# Mutating a minibinder against RNA polymerase subunit sigma-24

Our starting design was a helical minibinder of 79 residues, modelled with its third helix lying against the helices of the target and its first helix reaching in alongside. That target was RNA polymerase subunit sigma-24 from Myxococcota, or possibly one domain of it. All the structures and binding effects here were inferred by computation, not observed.

Target sequence: MTLERLEALYREHFDYVFSSARRLGVRREEVDDIVQETFLRIHRLAGGEEPENMRAWIFAVLLRVVQHYHRAQRRRSSEAGERLEALEAPSNDPESRAQSNEDVRMLEAILDKLDPSKRAVLVLADLEEKTILEIAQILGLNANTAASRLRAARDELAEAIARYQARDQWRLR

Starting binder sequence: MSLFDEALEYLEEQKRRIRRARRRPGADRAALRAIYRRVRRDFRKYMRLLDEAGAGDAAYEEEKRVLFIYYFSARRLAR

Folding the sequences together gives this model.
Amino acid sequence: MTLERLEALYREHFDYVFSSARRLGVRREEVDDIVQETFLRIHRLAGGEEPENMRAWIFAVLLRVVQHYHRAQRRRSSEAGERLEALEAPSNDPESRAQSNEDVRMLEAILDKLDPSKRAVLVLADLEEKTILEIAQILGLNANTAASRLRAARDELAEAIARYQARDQWRLR
Amino acid sequence: MSLFDEALEYLEEQKRRIRRARRRPGADRAALRAIYRRVRRDFRKYMRLLDEAGAGDAAYEEEKRVLFIYYFSARRLAR
């Protein structure tokens, strides 16, 4: 990737990445660092071919950066986070909270293995509760493509969860 | 410390200066413009020095791309 191409990508996609990071829960004082990290990851792909859907690919890169950010935030706010989790849990016993954290780690691991474009639609639909029309607008897709990709992503997620549960049940016997 | 590491540290320090200036009530636009002009001048200087140190070397070309991202980030904060 030439410096001119990188500059063009930065100028074209900055506002998209900035607003998407804010929608994904990045704090205002930290969003510029998240945008910087996203483009640092994008420039490393200079030795690879550019993706056919640049917006979906950039969003998938941003999602990884934001997921790392949220994990770091949970560690820095562990005392505050533990109090908030206790208030949110239907049961206040430690075993129930430990199970919930394991489920989150499982879901994150499965999402990390999905094709980036499927991961993007799945996160927007099922975690961010966006409509098909909103997902299409965010990712630069037509609505039919967004809907079919979401269905495929949900099917793949369901299969991955079933495989994980089968393995986990074997280990826990 | 390498020229590249020095340039990164410089740009990160300028980002901190810009953030402090913007947090003050009635942010001083003249001060922000002065910081922006210095950052632009110094970024151009670092880019020339990197060119002189290794023009055409793939490693220096990657360093220039990284510095550009840091510079553009700092420039956006100064707006």
């Amino acid at each position: 990737m030439t410096l001119e191409r990188l500059e063009a990508l930065y100028r074209e996609h900055f506002d998209y990445v900035f607003s998407s990071a804010r929608r994904l829960g990045v704090r205002r004082e930290e969003v510029d660092d998240i945008v910087q990290e996203t483009f640092l990851r994008i420039h490393r792909l200079a030795g690879g071919e550019e993706p056919e859907n640049m917006r979906a690919w950039i969003f998938a890169v941003l999602l990884r950066v934001v997921q790392h950010y949220h994990r770091a935030q949970r560690r820095r706010s562990s005392e505050a986070g533990e109090r908030l989790e206790a208030l949110e849990a239907p049961s206040n016993d430690p075993e129930s909270r430990a199970q919930s954290n394991e489920d989150v780690r499982m879901l994150e691991a499965i999402l990390d293995k999905l094709d980036p474009s499927k991961r993007a639609v799945l996160v927007l639909a099922d975690l961010e509760e966006k409509t098909i029309l909103e997902i299409a607008q965010i990712l630069g897709l037509n609505a039919n493509t967004a809907a079919s990709r979401l269905r495929a992503a949900r099917d793949e997620l369901a299969e991955a969860i079933a495989r994980y549960q089968a393995r986990d049940q074997w280990r826990l016997r | 410390m390498s020229l590249f590491d020095e340039a990164l540290e410089y740009l990160e320090e300028q980002k901190r200066r810009i953030r402090r200036a913007r947090r003050r009530p009635g942010a001083d636009r003249a001060a922000l413009r002065a910081i922006y002009r210095r950052v632009r001048r110094d970024f151009r200087k670092y880019m020339r020095l990197l060119d002189e140190a290794g023009a055409g070397d793939a490693a220096y070309e990657e360093e220039k791309r990284v510095l550009f991202i840091y510079y553009f980030s700092a420039r956006r904060l100064a707006r």

On the binder's third helix, Arg65, Phe68, Ile69 and Tyr70 covered a largely hydrophobic patch that included target Leu3, Leu6, Phe39 and Leu40. Further along, binder Phe72, Ser73, Arg76 and Leu77 met target Tyr10, Gln36, Phe14 and Asp32, respectively. From the first helix, Lys15 and Arg19 formed salt bridges with target Asp33.

A script chose the mutations, always applying them to the best design so far, which we will call the baseline.

## 1. Phe68Ile and Leu77Phe

We begin on the third helix, where Phe68 lay against target Leu3 and Glu7, and Leu77 against target Asp32. When Phe68Ile and Leu77Phe were introduced, predicted binding was greatly weakened. The mutant could not be placed reliably on the target, so there were no new contacts to inspect, and this result alone could not separate the two mutations.

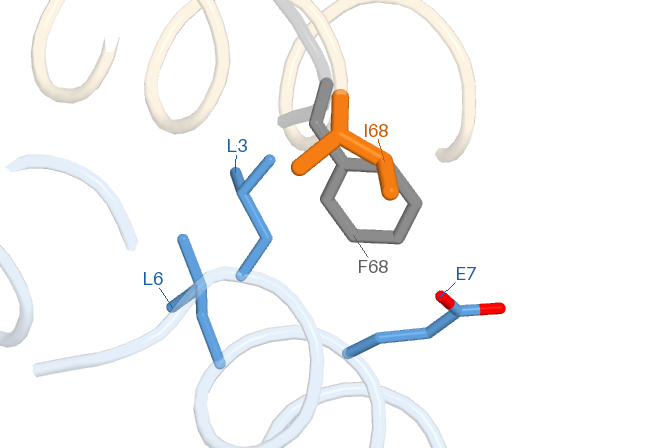
Phe68Ile near target Leu3, Leu6 and Glu7, with the old side chain in gray, the new one in orange and target residues in blue. These views use one predicted model apiece and draw its polar contacts as dashes; a bond that most other predictions lack is treated as absent in the text.

## 2. Glu12Leu, Arg65Met and Tyr70Phe

Binder Glu12, on the first helix, only grazed target Gln36, while Tyr70 rested on target Gln36 and Leu40. Binder Arg65 hydrogen-bonded to the backbone of target Met1 and lay across target Leu3, Leu6 and His43. The predicted consequence of replacing all three was much weaker binding, with no dependable complex. Losing the arginine's hydrogen bond may have contributed, though either companion mutation could have mattered.

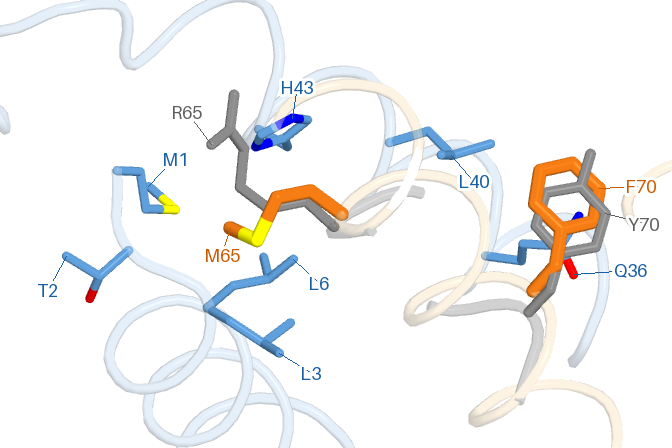
Arg65Met and Tyr70Phe with target Met1, Leu3, Leu6, Gln36, Leu40 and His43.

## 3. Lys64Glu and Tyr70Arg

Both mutations altered charge on the third helix, where Lys64 brushed target Leu3 and Tyr70 covered target Gln36 and Leu40. This mutant's predicted affinity sank far below the baseline, and its position became uncertain. A charged arginine may be a poor neighbour for target Leu40, but its effect was entangled with the charge reversal at binder position 64.

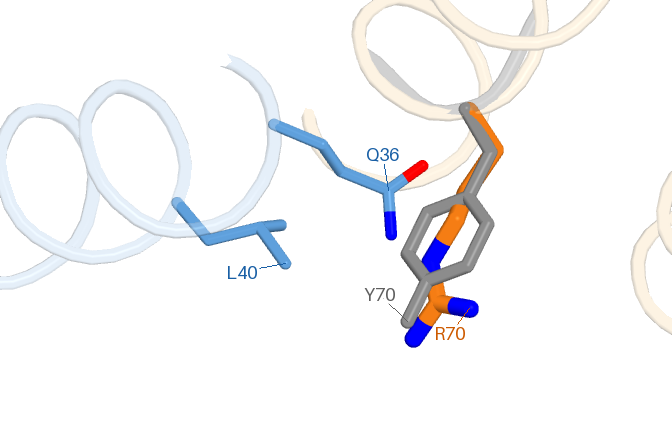
Tyr70Arg beside target Gln36 and Leu40.

## 4. Phe68Ile

Now Phe68Ile came alone, removing the ring that touched target Leu3 and Glu7. For this binder, the mutation was computed to be roughly binding-neutral, and it was not kept. Isoleucine still reached target Leu3 but not Glu7, while binder Phe72 and Arg75 lost their contacts with target Arg11. Since the ring was apparently dispensable, the first mutant's loss probably came from Leu77Phe, alone or in combination.

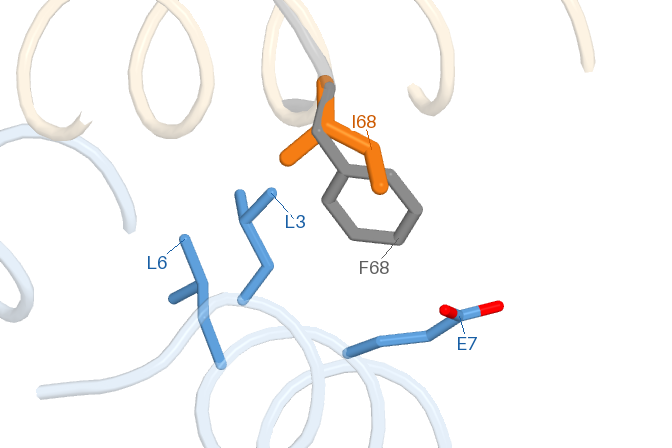
Phe68Ile with target Leu3, Leu6 and Glu7.

## 5. Arg19Tyr and Arg76Val

Binder Arg19 formed a salt bridge with target Asp33, and binder Arg76 leaned on target Phe14. When tyrosine and valine took their places, modelled binding was sharply weakened, and no convincing arrangement emerged. Tyrosine cannot supply a positive charge and valine lacks arginine's reach, so either change offered a plausible explanation.

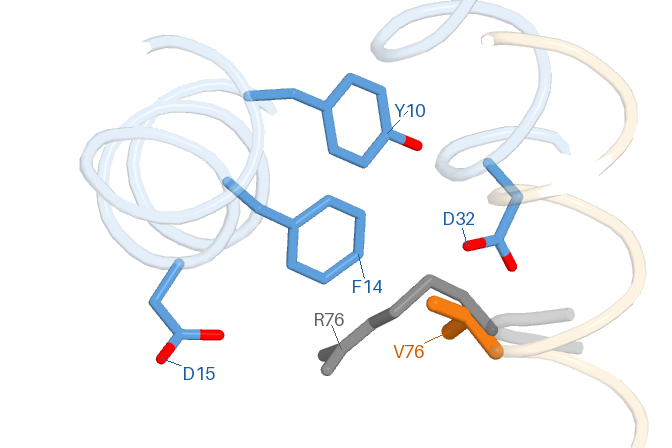
Arg76Val, overlaid on the baseline's pose, with target Tyr10, Phe14, Asp15 and Asp32.

## 6. Ile69Met

Binder Ile69 sat at the heart of the hydrophobic patch, among target Leu6, Phe39, Leu40 and His43. The consequence of Ile69Met alone was a large loss of predicted binding, leaving no trustworthy contacts to examine. Notice that both side chains are hydrophobic. The site therefore seemed to select for shape, preferring compact, branched isoleucine to longer, more flexible methionine.

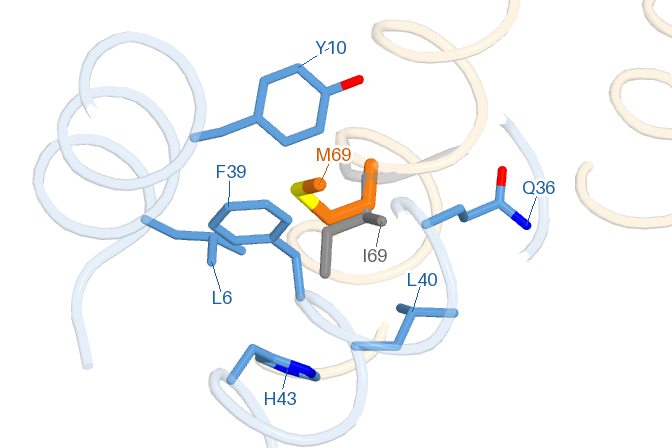
Ile69Met among target Leu6, Tyr10, Gln36, Phe39, Leu40 and His43.

## 7. Ile69Pro and Tyr70Phe

Here proline replaced that same isoleucine, and neighbouring Tyr70, which lay on target Gln36 and Leu40, lost its hydroxyl. The mutant's computed affinity fell far below the baseline, with no well-defined binding mode. Proline was the natural suspect, since it lacks the backbone hydrogen-bond donor that a helix relies on, although it was not tested alone.

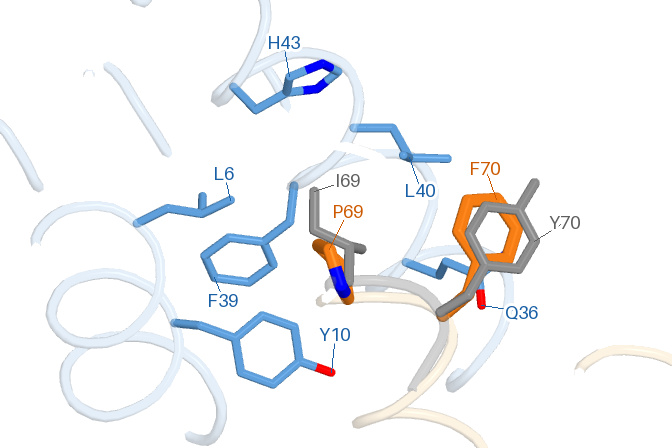
Ile69Pro and Tyr70Phe, overlaid on the baseline's pose, with target Leu6, Gln36, Phe39, Leu40 and His43.

## 8. Arg19Tyr and Glu62Phe

Binder Arg19 paired with target Asp33, whereas Glu62, on the third helix, only skimmed target His43. Making both aromatic was predicted to hinder binding severely, and the mutant found no reliable position. Arg19Tyr had now appeared in two large losses, hinting that tyrosine suited the aspartate poorly, but each time it had company.

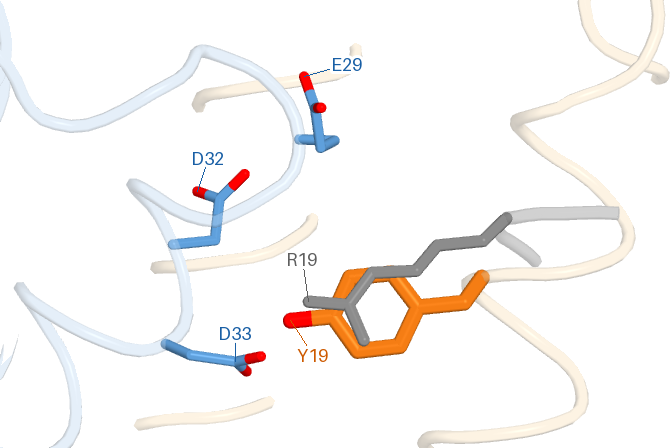
Arg19Tyr, overlaid on the baseline's pose, with target Glu29, Asp32 and Asp33.

## 9. Ser73Thr

Binder Ser73 nestled against target Gln36 and hydrogen-bonded to it. When Ser73Thr was introduced, predicted binding improved, and this mutant became the baseline. Threonine kept those interactions and added a hydrogen bond to target Tyr10. It retains serine's hydroxyl but carries an extra methyl group, which may have filled space and helped orient that hydroxyl toward its partners.

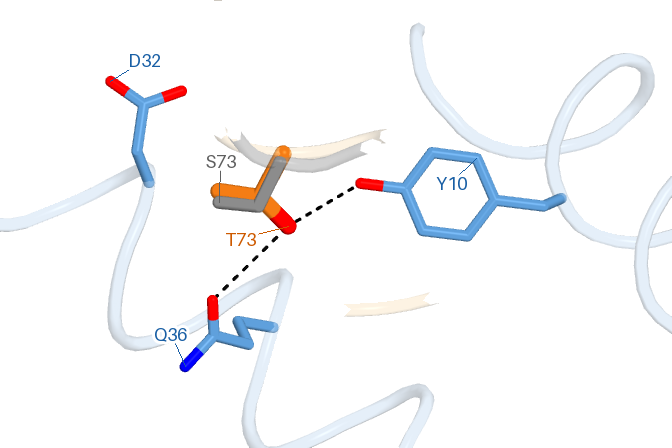
Ser73Thr with target Tyr10, Asp32 and Gln36.

## 10. Glu62Ser, Arg65Ile and Phe68Trp

Recall that binder Glu62 hardly reached target His43, Arg65 bonded to target Met1 while covering target Leu3, Leu6 and His43, and Phe68 met target Leu3 and Glu7. The computed consequence of these mutations was strengthened binding, and all three were carried forward.

Binder Ser62 now hydrogen-bonded to target His43, Ile65 fitted against target Met1, Thr2, Leu3, Leu6 and His43, and Trp68 extended the old ring's coverage to target Tyr10. Elsewhere, binder Glu61 gained a hydrogen bond to the backbone of target Leu3, and Arg76 gained packing against target Phe18 and a salt bridge with target Asp32, although Ile69 lost touch with target His43. Broader packing and new polar contacts probably helped, but no single mutation could take the credit.

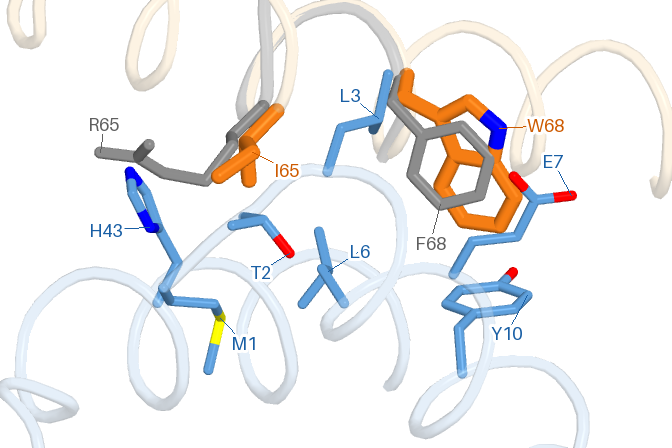
Arg65Ile and Phe68Trp with target Met1, Thr2, Leu3, Leu6, Glu7, Tyr10 and His43.

## 11. Lys64Asn, Ile69Ala and Arg76Ala

In the new baseline, Lys64 just reached target Leu3, Ile69 sat among target Leu6, Gln36, Phe39 and Leu40, and Arg76 engaged target Phe14, Phe18 and Asp32. With all three shortened, predicted affinity dropped far below the baseline, and no credible complex remained. The alanines presumably gave up both packing and a salt bridge, though we cannot apportion the loss.

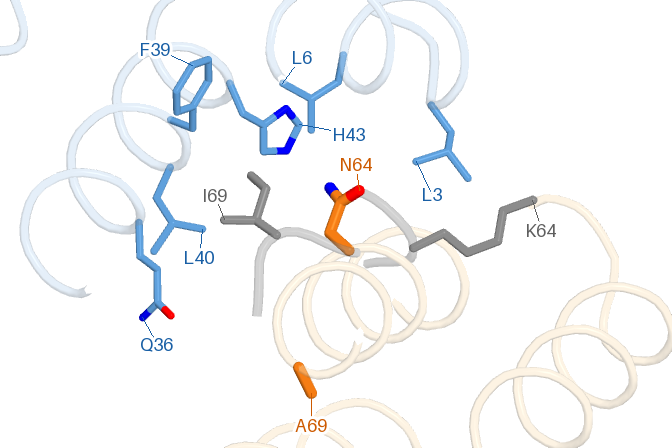
Ile69Ala and Lys64Asn, overlaid on the baseline's pose, with target Leu3, Leu6, Gln36, Phe39 and Leu40.

## 12. Arg76Lys and Leu77Phe

Binder Arg76 lay on target Phe14 and Phe18 and paired with target Asp32, which binder Leu77 also touched. For this binder, the two mutations greatly hindered modelled binding.

Lysine kept only target Phe14, losing the salt bridge despite its charge, while the phenylalanine spread over target Phe14, Phe18, Val31 and Asp32. Binder Thr73 switched its hydrogen bond from target Gln36 to Tyr10, a partner it had lost since mutant 9, and binder Arg75 approached the like-charged target Arg11. Further away, Glu61 lost its bond to target Leu3 and Ile65 its contact with target Met1. The bulky ring may have shifted the whole helix, though lysine could share the blame.

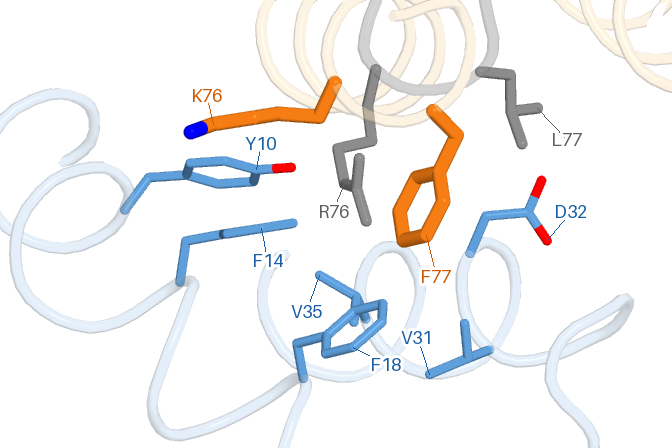
Arg76Lys and Leu77Phe with target Tyr10, Phe14, Phe18, Val31, Asp32 and Val35.

## 13. Ile18Leu and Tyr70His

Binder Ile18, on the first helix, made no lasting contact with the target, while Tyr70 covered target Gln36 and Leu40. When both mutations entered the baseline, predicted binding was much weakened. Histidine touched only target Gln36, binder Lys15 lost its salt bridge with target Asp33, and Leu77 came away from target Asp32. Such scattered losses suggested a change in how the binder was seated.

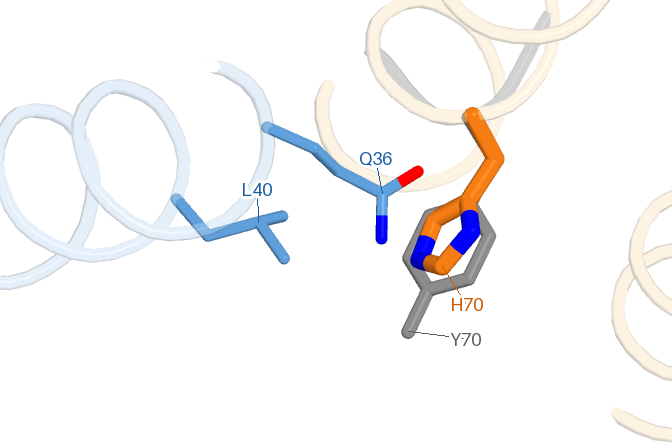
Tyr70His beside target Gln36 and Leu40.

## 14. Glu61Ile and Tyr70Phe

Binder Glu61 rested on target Thr2 and hydrogen-bonded to the backbone of target Leu3, and Tyr70 still met target Gln36 and Leu40. The expected consequence of this pair was far weaker binding, with the complex left unresolved. Isoleucine's side chain cannot accept that hydrogen bond, which may have mattered. However, every mutant containing Tyr70Phe had fared badly, so neither change could be cleared.

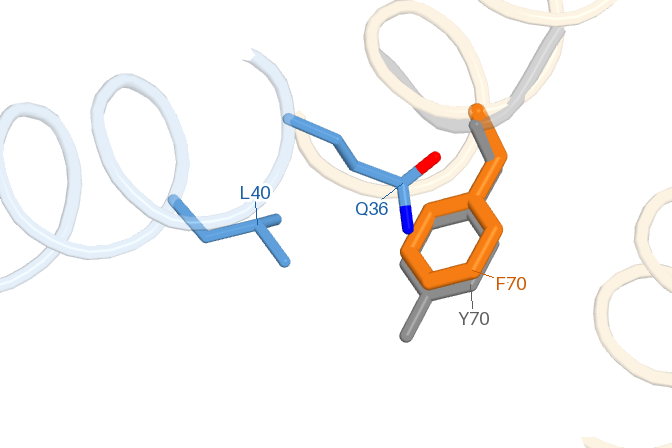
Tyr70Phe beside target Gln36 and Leu40.

## 15. Tyr70His

This time Tyr70His came by itself, changing the ring over target Gln36 and Leu40. The mutant's predicted affinity stayed about level with the baseline, and tyrosine was retained. Histidine reached both partners, although binder Lys15 again lost its salt bridge with target Asp33. Looking back, this implicated Ile18Leu in mutant 13, alone or together with the histidine, perhaps through packing within the binder.

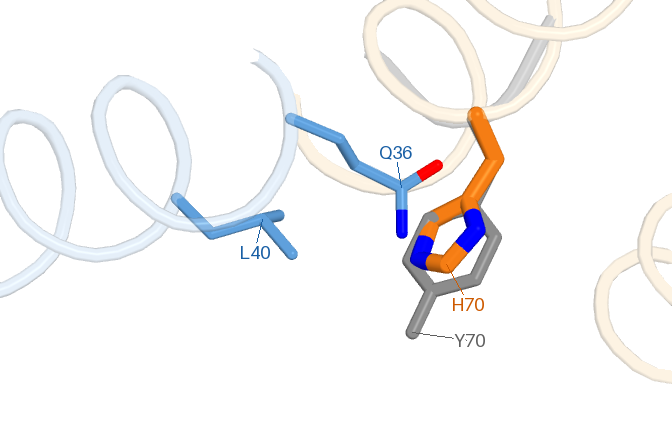
Tyr70His with target Gln36 and Leu40.

## 16. Glu12Gln and Ile65Leu

Binder Glu12 lay at the fringe of target Gln36, and Ile65 contacted target Met1, Thr2, Leu3, Leu6 and His43. These two mutations were predicted to hinder binding severely, and the binder could no longer be placed with confidence. Leucine branches further from the backbone than isoleucine, which might have spoiled the fit, but removing the charge of Glu12 remained another explanation.

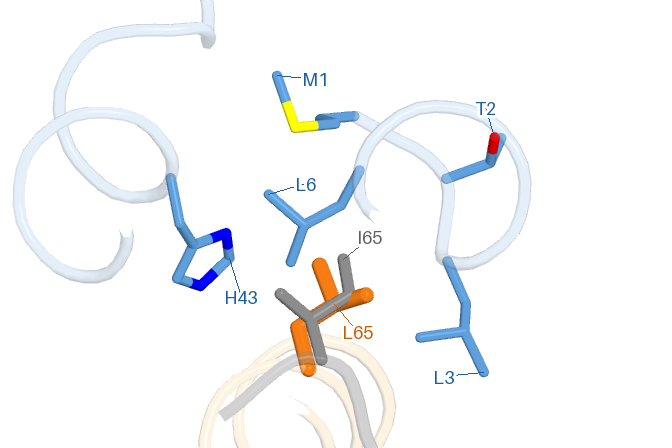
Ile65Leu among target Met1, Thr2, Leu3, Leu6 and His43.

## 17. Phe72Tyr

Binder Phe72 leaned against target Tyr10 and Arg11. When Phe72Tyr was introduced, computed binding was left essentially unchanged, and the baseline stood. The ring stayed on target Tyr10, while a hydrogen bond replaced its packing against target Arg11. That was probably an even trade, since polar groups must give up water to bond with each other.

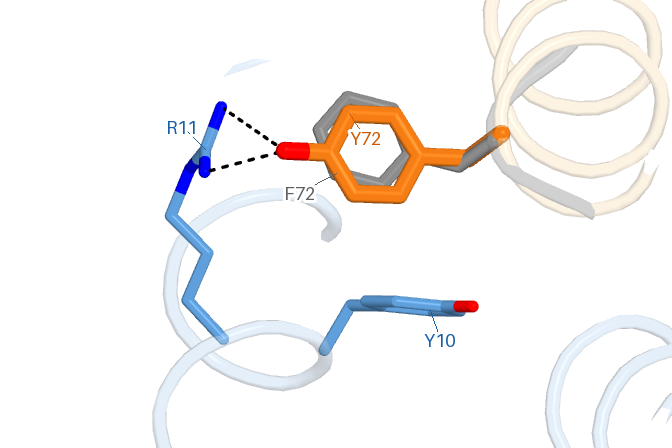
Phe72Tyr beside target Tyr10 and Arg11.

## 18. Arg19His and Phe72Met

Binder Arg19 still held its salt bridge with target Asp33, and Phe72 its contacts with target Tyr10 and Arg11. The predicted consequence of these mutations was stronger binding, and both were kept. Histidine hydrogen-bonded to target Asp33, methionine rested on target Tyr10 alone, and binder Trp68 gained a hydrogen bond to target Glu7. That new bond may have helped, but the contacts did not fully explain the gain or show which mutation produced it.

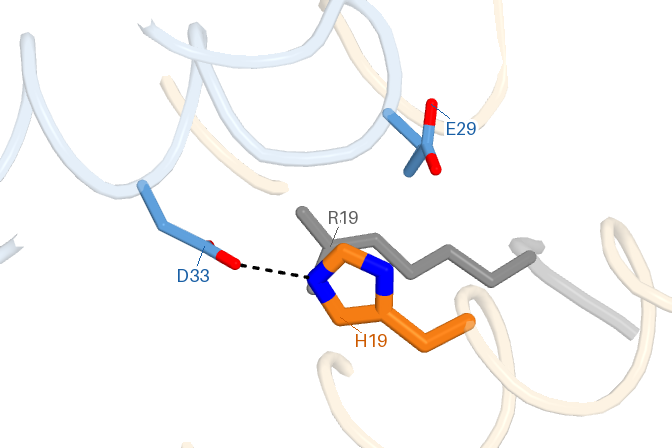
Arg19His with target Glu29 and Asp33.

## What this target wants from a binder

Mutant 18 was the best design overall, with predicted binding far better than at the start. It carried Arg19His, Glu62Ser, Arg65Ile, Phe68Trp, Phe72Met and Ser73Thr.

Final binder sequence: MSLFDEALEYLEEQKRRIHRARRRPGADRAALRAIYRRVRRDFRKYMRLLDEAGAGDAAYESEKIVLWIYYMTARRLAR

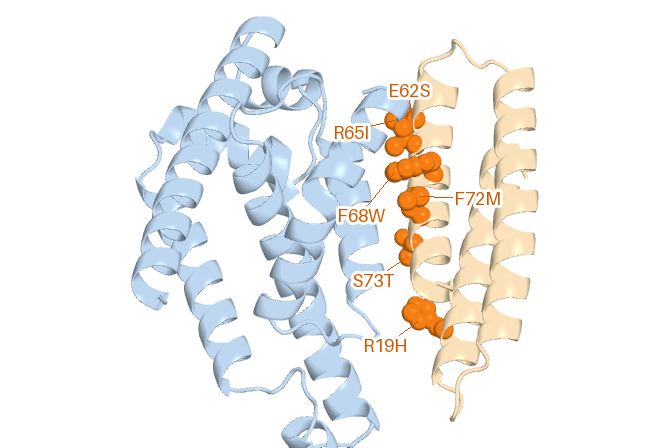
The whole final complex, with the target in pale blue, the binder in pale orange and side chains that differ from the start as orange spheres.

So what did the predictions favor? At the centre, they favored a helix with closely fitted hydrophobic side chains: Ile65 and Ile69 over the patch formed by target Leu3, Leu6, Phe39 and Leu40, with Trp68 and Met72 reaching target Tyr10. Binder positions 68 and 72 tolerated some variety, and position 70 accepted either polar ring, tyrosine or histidine.

Around that core, they favored polar partners: Thr73 for target Gln36, Glu61 for the backbone of target Leu3, Ser62 for target His43, and Lys15 and His19 for target Asp33. Binder Arg76 supplied both length for target Phe14 and Phe18 and charge for target Asp32. Only Ser73Thr was a predicted gain in isolation.

The clearest change to avoid was methionine at binder position 69, followed by phenylalanine at 77 and leucine at 18, both implicated indirectly. Proline or alanine at 69, tyrosine at 19, leucine or methionine at 65, phenylalanine or arginine at 70, and shorter residues at 76 appeared only in combinations, all predicted to bind far worse. Above all, the predictions favored keeping a compact, branched isoleucine at the centre, with polar side chains matched to the surrounding rim.